# Mutating a minibinder against a Rhodobacterales PEGA domain-containing protein

A surface made largely of loops poses a mixed chemical problem. Its hydroxyls, charges and exposed backbone need polar partners to replace the water they lose, while its rings and aliphatic groups need nonpolar cover. The site on this target, a PEGA domain-containing protein from Rhodobacterales, presented all of these to a 64-residue minibinder.

Target sequence: MKASVLPPWDGKTVPSGQQCKLHGGNGATPPIKVTGLPAGTRWIVIEFNDKSYSPLSTNGGHGKIGFPASGTTATLPSVPGMTAKLPGGAVVVAKARSSGRYASPGYLPPCSGGKGNRYSADVKALDANSKVLEKVTISIGRY

Starting binder sequence: QTLREQAREALRRLVGSDVEEEVFERTLSELEAIFRRRAIRNPERYFNDSDALLALLDEYHDGH

Predicted structure:
Amino acid sequence: MKASVLPPWDGKTVPSGQQCKLHGGNGATPPIKVTGLPAGTRWIVIEFNDKSYSPLSTNGGHGKIGFPASGTTATLPSVPGMTAKLPGGAVVVAKARSSGRYASPGYLPPCSGGKGNRYSADVKALDANSKVLEKVTISIGRY
Amino acid sequence: QTLREQAREALRRLVGSDVEEEVFERTLSELEAIFRRRAIRNPERYFNDSDALLALLDEYHDGH
């Protein structure tokens, strides 16, 4: 299984405007192309992390978003941050763990204030019973 | 136990073992600085309450 962000995301720099509202953005998740999905895949769950801040650096500290999936490839659409109301079949599997002014009922966009924090996505293919079949980790960029 | 050792154990319970050690140590040093600079009189209240510890870090740590 392979995954990559799609333009304007390049995995190196978070695109301008994709940061959190505290820093003048209105961020949404990167669109992600996934290929080589294992047989039996029924969901793709993306776990977003800030690798530069230990409380949010693992297990979807910036939120977990689920997408229904089938077949061998998927193109996962961008979904808005800071909301649990997602388009299409996308769902919030777990909200960001942040609190206070950083709280989100879903995805928390990059919110470092431009310090160059490293943001990542753990891309998990799940079967019909929510068993993780395969995982890959990609960079979504610095901010 | 020292305050730093207690803070380390509490932070480890909050974040788990999969965190990069350099990032963990940086957060631990920030936590100690919060206890000193923000006049936290009883830091021990946070050592057994991970929700309170996270809220403290989120209040004073700039950037997510």

All structures and changes in binding were computed, and none was confirmed by measurement.

In the starting model, binder Val15, Val19, Val23 and Thr27 lay along the target loop from Ser52 to Pro55, and binder Glu20 paired with target Arg118. Binder Asp58 hydrogen-bonded to target Tyr53 and Ser99, while the binder's tail, His61 to His64, reached target residues including Tyr53, Tyr102 and Cys111. Each candidate was made from the parent sequence, meaning the best design up to that point, and compared with it.

1. With H64Y, the complex was predicted to be about as stable as before. The binder's terminal histidine had rested against target Tyr53, Leu56 and Tyr102, its backbone hydrogen-bonded to Cys111 and Tyr119. Tyrosine kept these contacts, reached target Ser98 and Leu108, and added a bond from its backbone to target His62. The extra contacts brought no clear advantage, and the mutation was set aside.

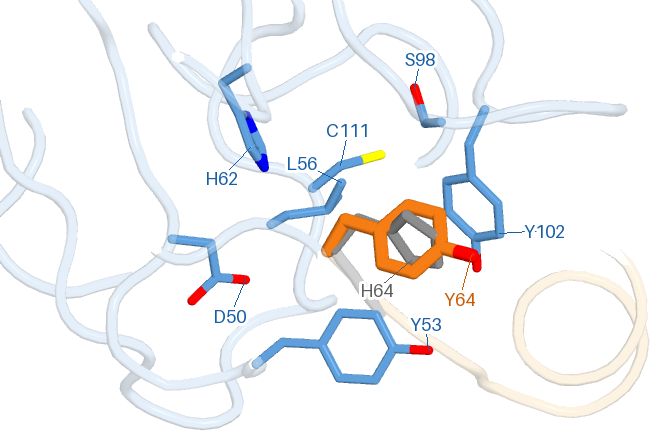
H64Y, with the old side chain in gray, the new one in orange, and target residues including Tyr53, Leu56 and Tyr102 in blue. Throughout, dashed lines are the polar contacts of just the one model drawn; the text goes by what most predictions agree on, which may be fewer bonds.

2. R41K was expected to leave the strength of the complex essentially unchanged. Neither arginine nor lysine made a lasting target contact from this binder loop, and the exchange preserved the positive charge. The parent sequence kept Arg41.

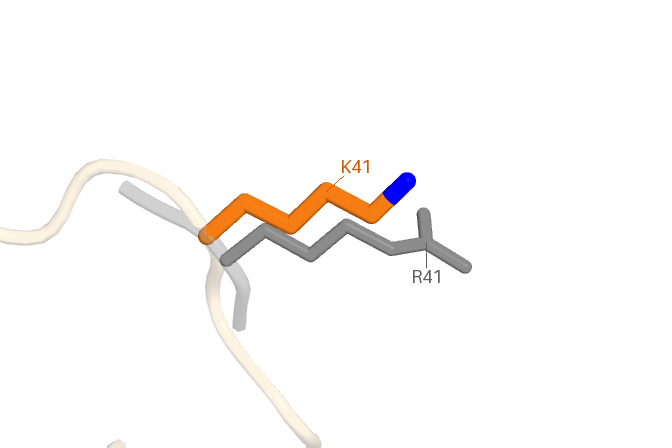
R41K, with no target residue near enough to be drawn.

3. P43A registered as no real change from the parent sequence in predicted binding. Neither residue engaged the target from this position in the binder's third helix. A contact appeared elsewhere, between binder Leu54 and target Pro55, without evident benefit, and Pro43 stayed.

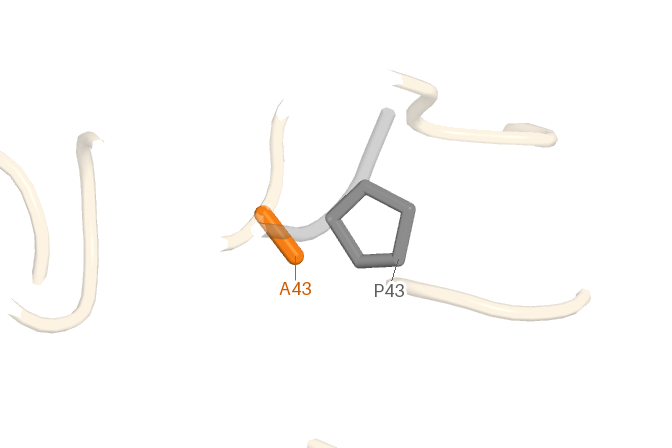
P43A, with no target residue close enough to show.

4. Versus the parent sequence, H64Q was predicted to bind about equally well. Glutamine touched target Tyr53, Leu56 and Tyr102 as histidine had, and preserved the backbone hydrogen bonds while adding one to target His62. A polar side chain of similar length could apparently stand in for the ring, but it was not adopted.

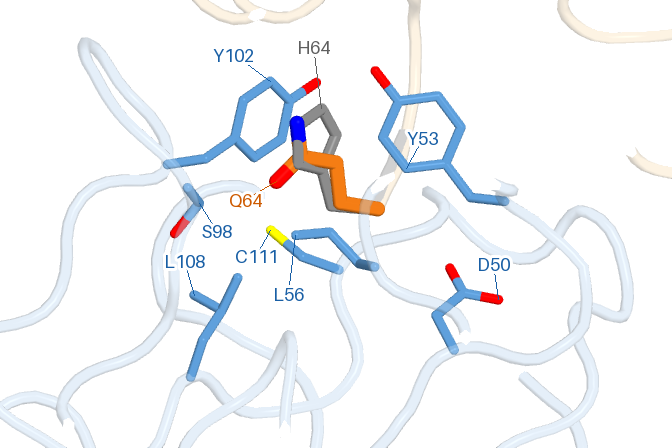
H64Q among target residues including Tyr53, Leu56 and Tyr102.

5. Modelled target engagement with V23T was comparable to that of the parent sequence. Threonine, close to valine in shape, kept the contacts from the binder's second helix to target Ser52, Tyr53 and Ser54, and hydrogen-bonded to the backbone of target Lys51. That bond may only have repaid the cost of stripping water from the hydroxyl. Val23 remained.

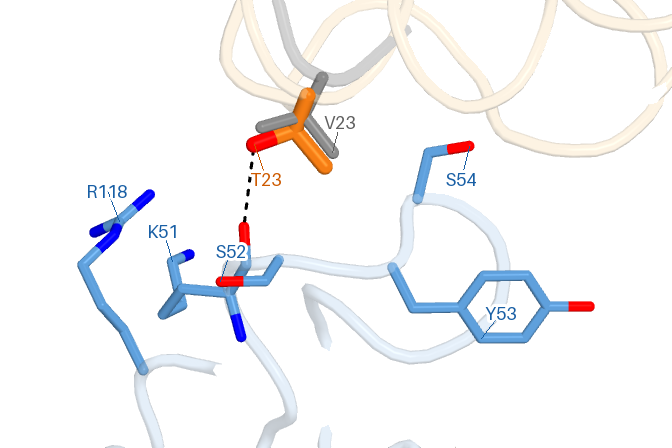
V23T beside target Lys51, Ser52, Tyr53 and Ser54.

6. Once the binder acquired E20M, the complex was predicted to be less stable. Glu20, in a binder loop, had formed a salt bridge with target Arg118, whereas uncharged methionine found no steady partner. Binder Leu14 and Leu54 gained contact with target Pro55, but this apparently could not make up for the lost charge pair. Glu20 was retained.

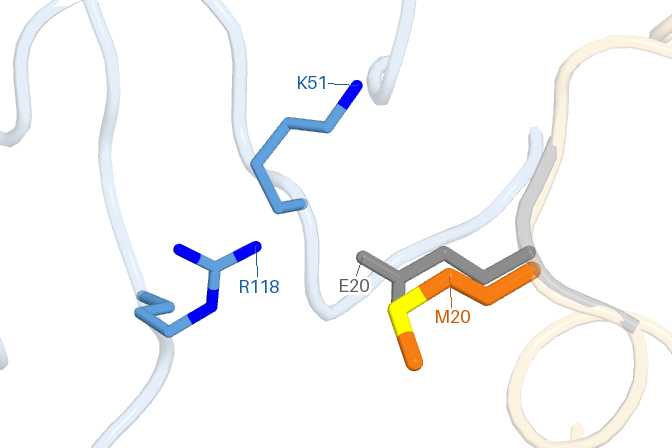
E20M near target Lys51 and Arg118.

7. V23A was expected to strengthen the complex. Valine had touched target Ser52, Tyr53 and Ser54, while alanine reached only Ser52. Elsewhere, binder Asp58 settled against target Ser99, and binder Asp62 gained a hydrogen bond to target Tyr102. A smaller side chain may have let the helix sit more comfortably against the loop, and alanine also suits helices better than branched valine does. V23A entered the parent sequence.

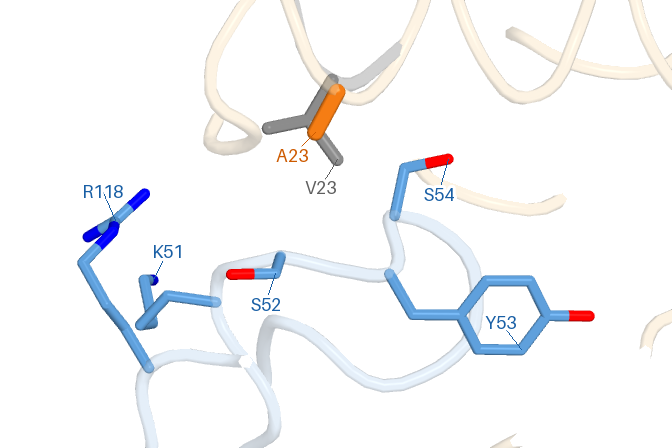
V23A facing target Ser52, Tyr53 and Ser54.

8. V19M marked a large predicted regression from the parent sequence. Valine in this binder loop had leaned on target Ser54. With methionine, the binder could not be placed reliably, so there were no new contacts to interpret. The longer side chain may not have fitted, though that remained conjecture. Val19 stayed.

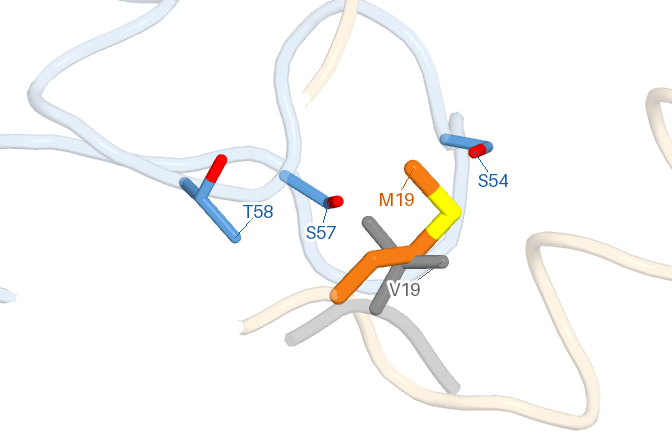
V19M near target Ser54, Ser57 and Thr58.

9. Compared with the parent sequence, A23L was predicted to bind worse. Leucine added target Ser54 to alanine's contact with Ser52, but binder Glu20 lost its salt bridge to target Arg118, binder Arg26 its hydrogen bond to the target Ser52 backbone, and binder Thr27 its contact with target Pro55. The added bulk seemed to displace neighboring interactions, and Ala23 was kept.

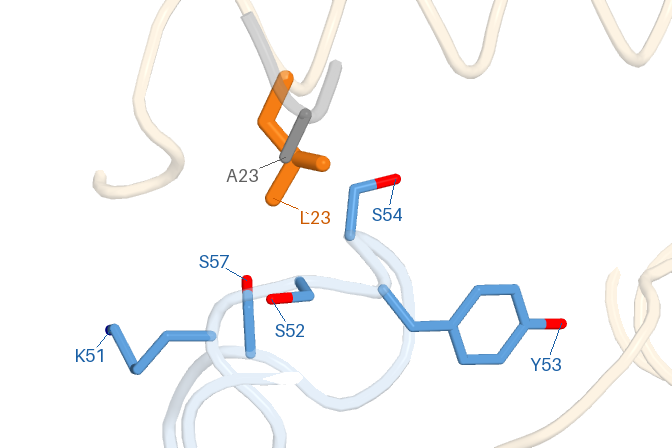
A23L alongside target Ser52, Tyr53, Ser54 and Ser57.

10. The effect of H61G was improved target engagement in the model. Histidine in the binder's tail had lain against target Tyr53, while glycine made no persistent contact. Binder Asp62 also lost its salt bridge to target Arg101 and its hydrogen bonds to Tyr102 and Lys115. In exchange, binder Leu14, Ala23 and Asp58 met target Pro55, Ser54 and Tyr102, respectively. This trade did not obviously explain the gain, although glycine's flexibility may have relieved strain in the tail. H61G joined V23A in the parent sequence.

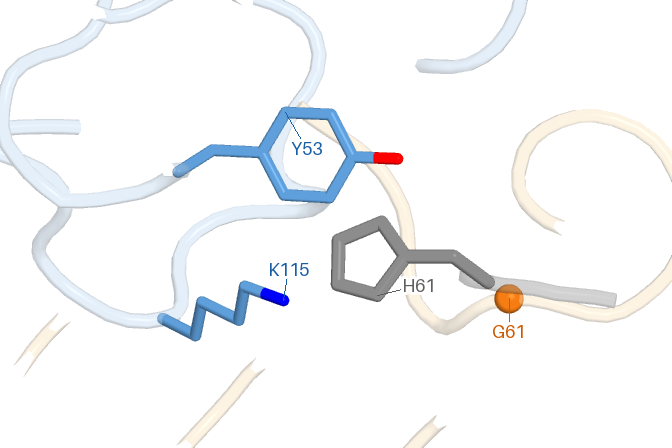
H61G with target Tyr53 and Lys115.

11. With H64I in place, the complex was predicted to be less stable. Isoleucine preserved histidine's contacts with target Tyr53, Leu56 and Tyr102, kept the backbone hydrogen bonds and also reached target Leu108. The contacts alone did not account for the decline, but a branched aliphatic group may have suited this tyrosine-lined pocket poorly. The mutation was dropped.

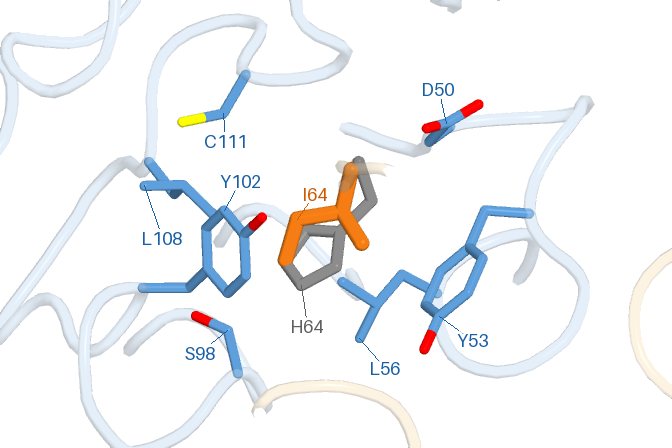
H64I amid target Tyr53, Leu56, Tyr102 and Leu108.

12. D58A was expected to weaken the complex. From the binder's fourth helix, aspartate had hydrogen-bonded to both the side chain and backbone of target Ser99 and touched Tyr102. Alanine only grazed target Ser99, Arg101 and Tyr102, and the bond from the binder's Gly63 backbone to target Lys115 disappeared. The carboxylate probably served as a polar anchor, and Asp58 stayed.

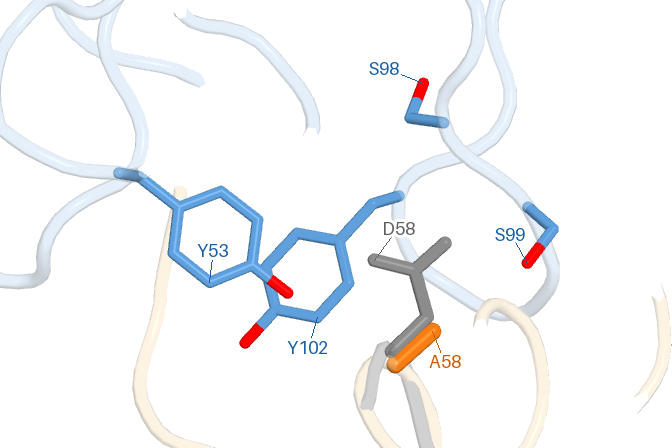
D58A near target Tyr53, Ser98, Ser99 and Tyr102.

13. H64Y, now made alongside V23A+H61G, was a predicted improvement on the parent sequence. Tyrosine again extended histidine's contacts to target Ser98 and Leu108 while keeping the backbone bonds. This time, binder Arg26 also hydrogen-bonded to target Asn117, and binder Thr27 to the backbone of target Ser54. Since the same mutation had been neutral in the starting binder, the intervening changes presumably let the larger ring fill the pocket while the second helix sat favorably. H64Y was carried forward.

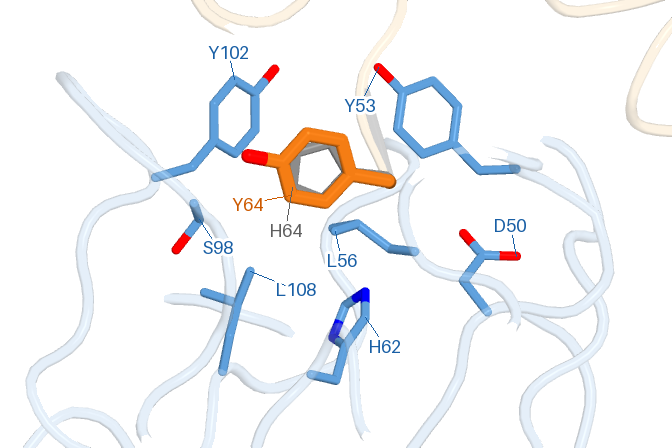
H64Y with target Tyr53, Leu56, Ser98, Tyr102 and Leu108.

14. Against the parent sequence, G63S was computed to bind worse. Serine kept this tail position's backbone bond to target Lys115, and it both touched and hydrogen-bonded to target Ser112. However, the newly gained bonds of binder Arg26 and Thr27 were lost, as was the contact of binder Leu54 with target Pro55. A local gain apparently disturbed the wider fit, and Gly63 remained.

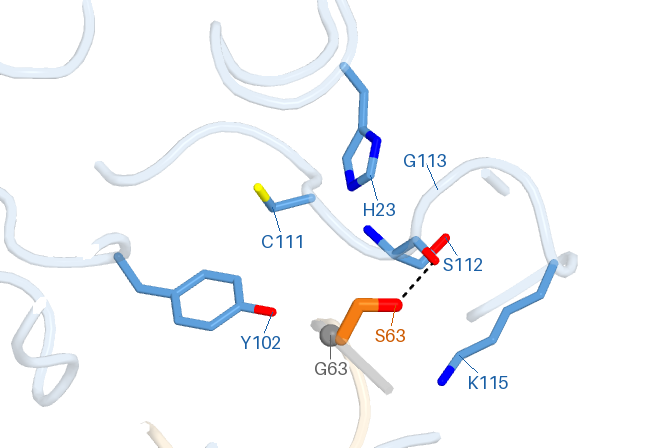
G63S beside target Cys111, Ser112, Gly113 and Lys115.

15. Predicted target engagement was reduced by Y64V. Valine still met target Tyr53, Leu56 and Tyr102 but fell short of Ser98 and Leu108, and hydrogen bonds from binder Arg26, Thr27 and Gly63 were lost. Together with the isoleucine result, this suggested that hydrophobicity alone was not enough in this pocket. Tyr64 was retained.

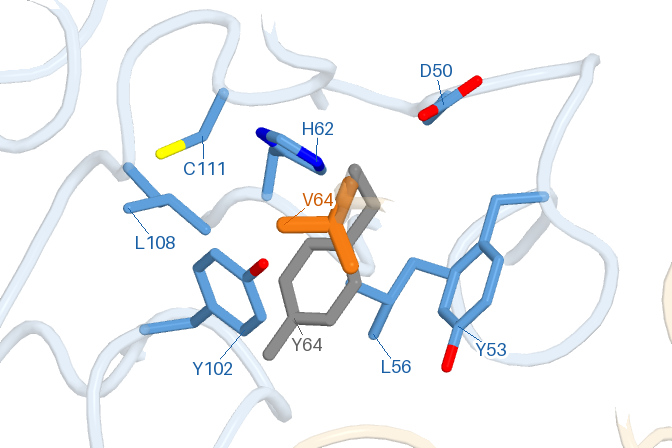
Y64V among target Tyr53, Leu56, Tyr102 and Leu108.

16. When the binder took on A23V, the complex was predicted to be far less stable. Restoring valine added target Tyr53 to alanine's contacts with Ser52 and Ser54, while binder Arg26 lost its bond to target Asn117. These modest changes hardly explained the size of the drop, but its direction fitted the idea that this position had little room to spare. Ala23 stayed.

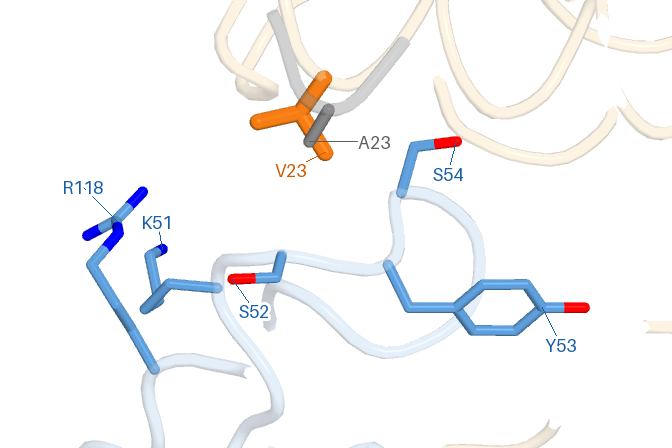
A23V opposite target Ser52, Tyr53 and Ser54.

17. D58E was expected to loosen the complex. Glutamate kept the charge and the hydrogen bond to the side chain of target Ser99, but lost aspartate's bond to that residue's backbone. Binder Ala23 also parted from target Ser52. The extra methylene probably carried the carboxylate beyond its best position, and Asp58 was kept.

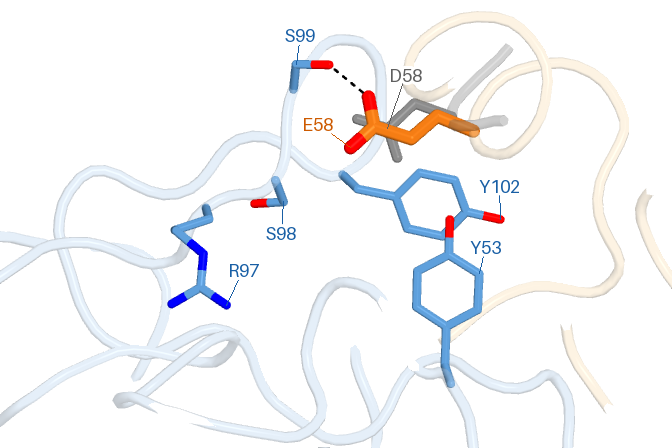
D58E near target Arg97, Ser98, Ser99 and Tyr102.

The best design overall carried V23A+H61G+H64Y. It was predicted to bind far better than the starting binder, and its interface was modelled with confidence.

Final binder sequence: QTLREQAREALRRLVGSDVEEEAFERTLSELEAIFRRRAIRNPERYFNDSDALLALLDEYGDGY

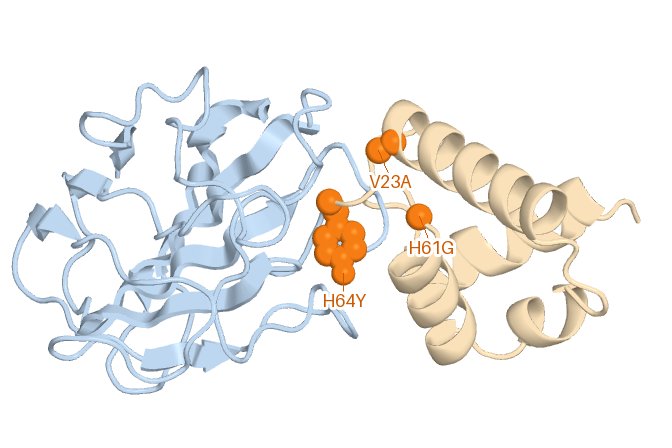
The whole final complex, with the target in pale blue, the binder in pale orange and the side chains changed by V23A+H61G+H64Y as orange spheres.

The predictions favored a binder that held the target in two neighboring regions. Along the target loop from Ser52 to Pro55, they favored compact side chains, with alanine at binder position 23 and valine at 19. Binder Val15, Thr27 and Leu54 also lined this loop, though they were never mutated. Nearby, the acidic binder residue Glu20 supplied a partner for target Arg118.

In the other region, the predictions favored aspartate at binder position 58, whose length suited both the side chain and backbone of target Ser99. They also favored glycines at binder positions 61 and 63 and, once Ala23 and Gly61 were present, tyrosine at 64. Its ring lay among target Tyr53, Leu56, Ser98, Tyr102 and Leu108, while its backbone bonded to target His62, Cys111 and Tyr119.

The binder changes they disfavored were added bulk at 19, 23 or 63, methionine in place of the charge at 20, removal or lengthening of the acid at 58, and branched aliphatic residues at 64. On this target, predicted binding seemed to depend more on how the whole binder sat than on how much any single side chain touched.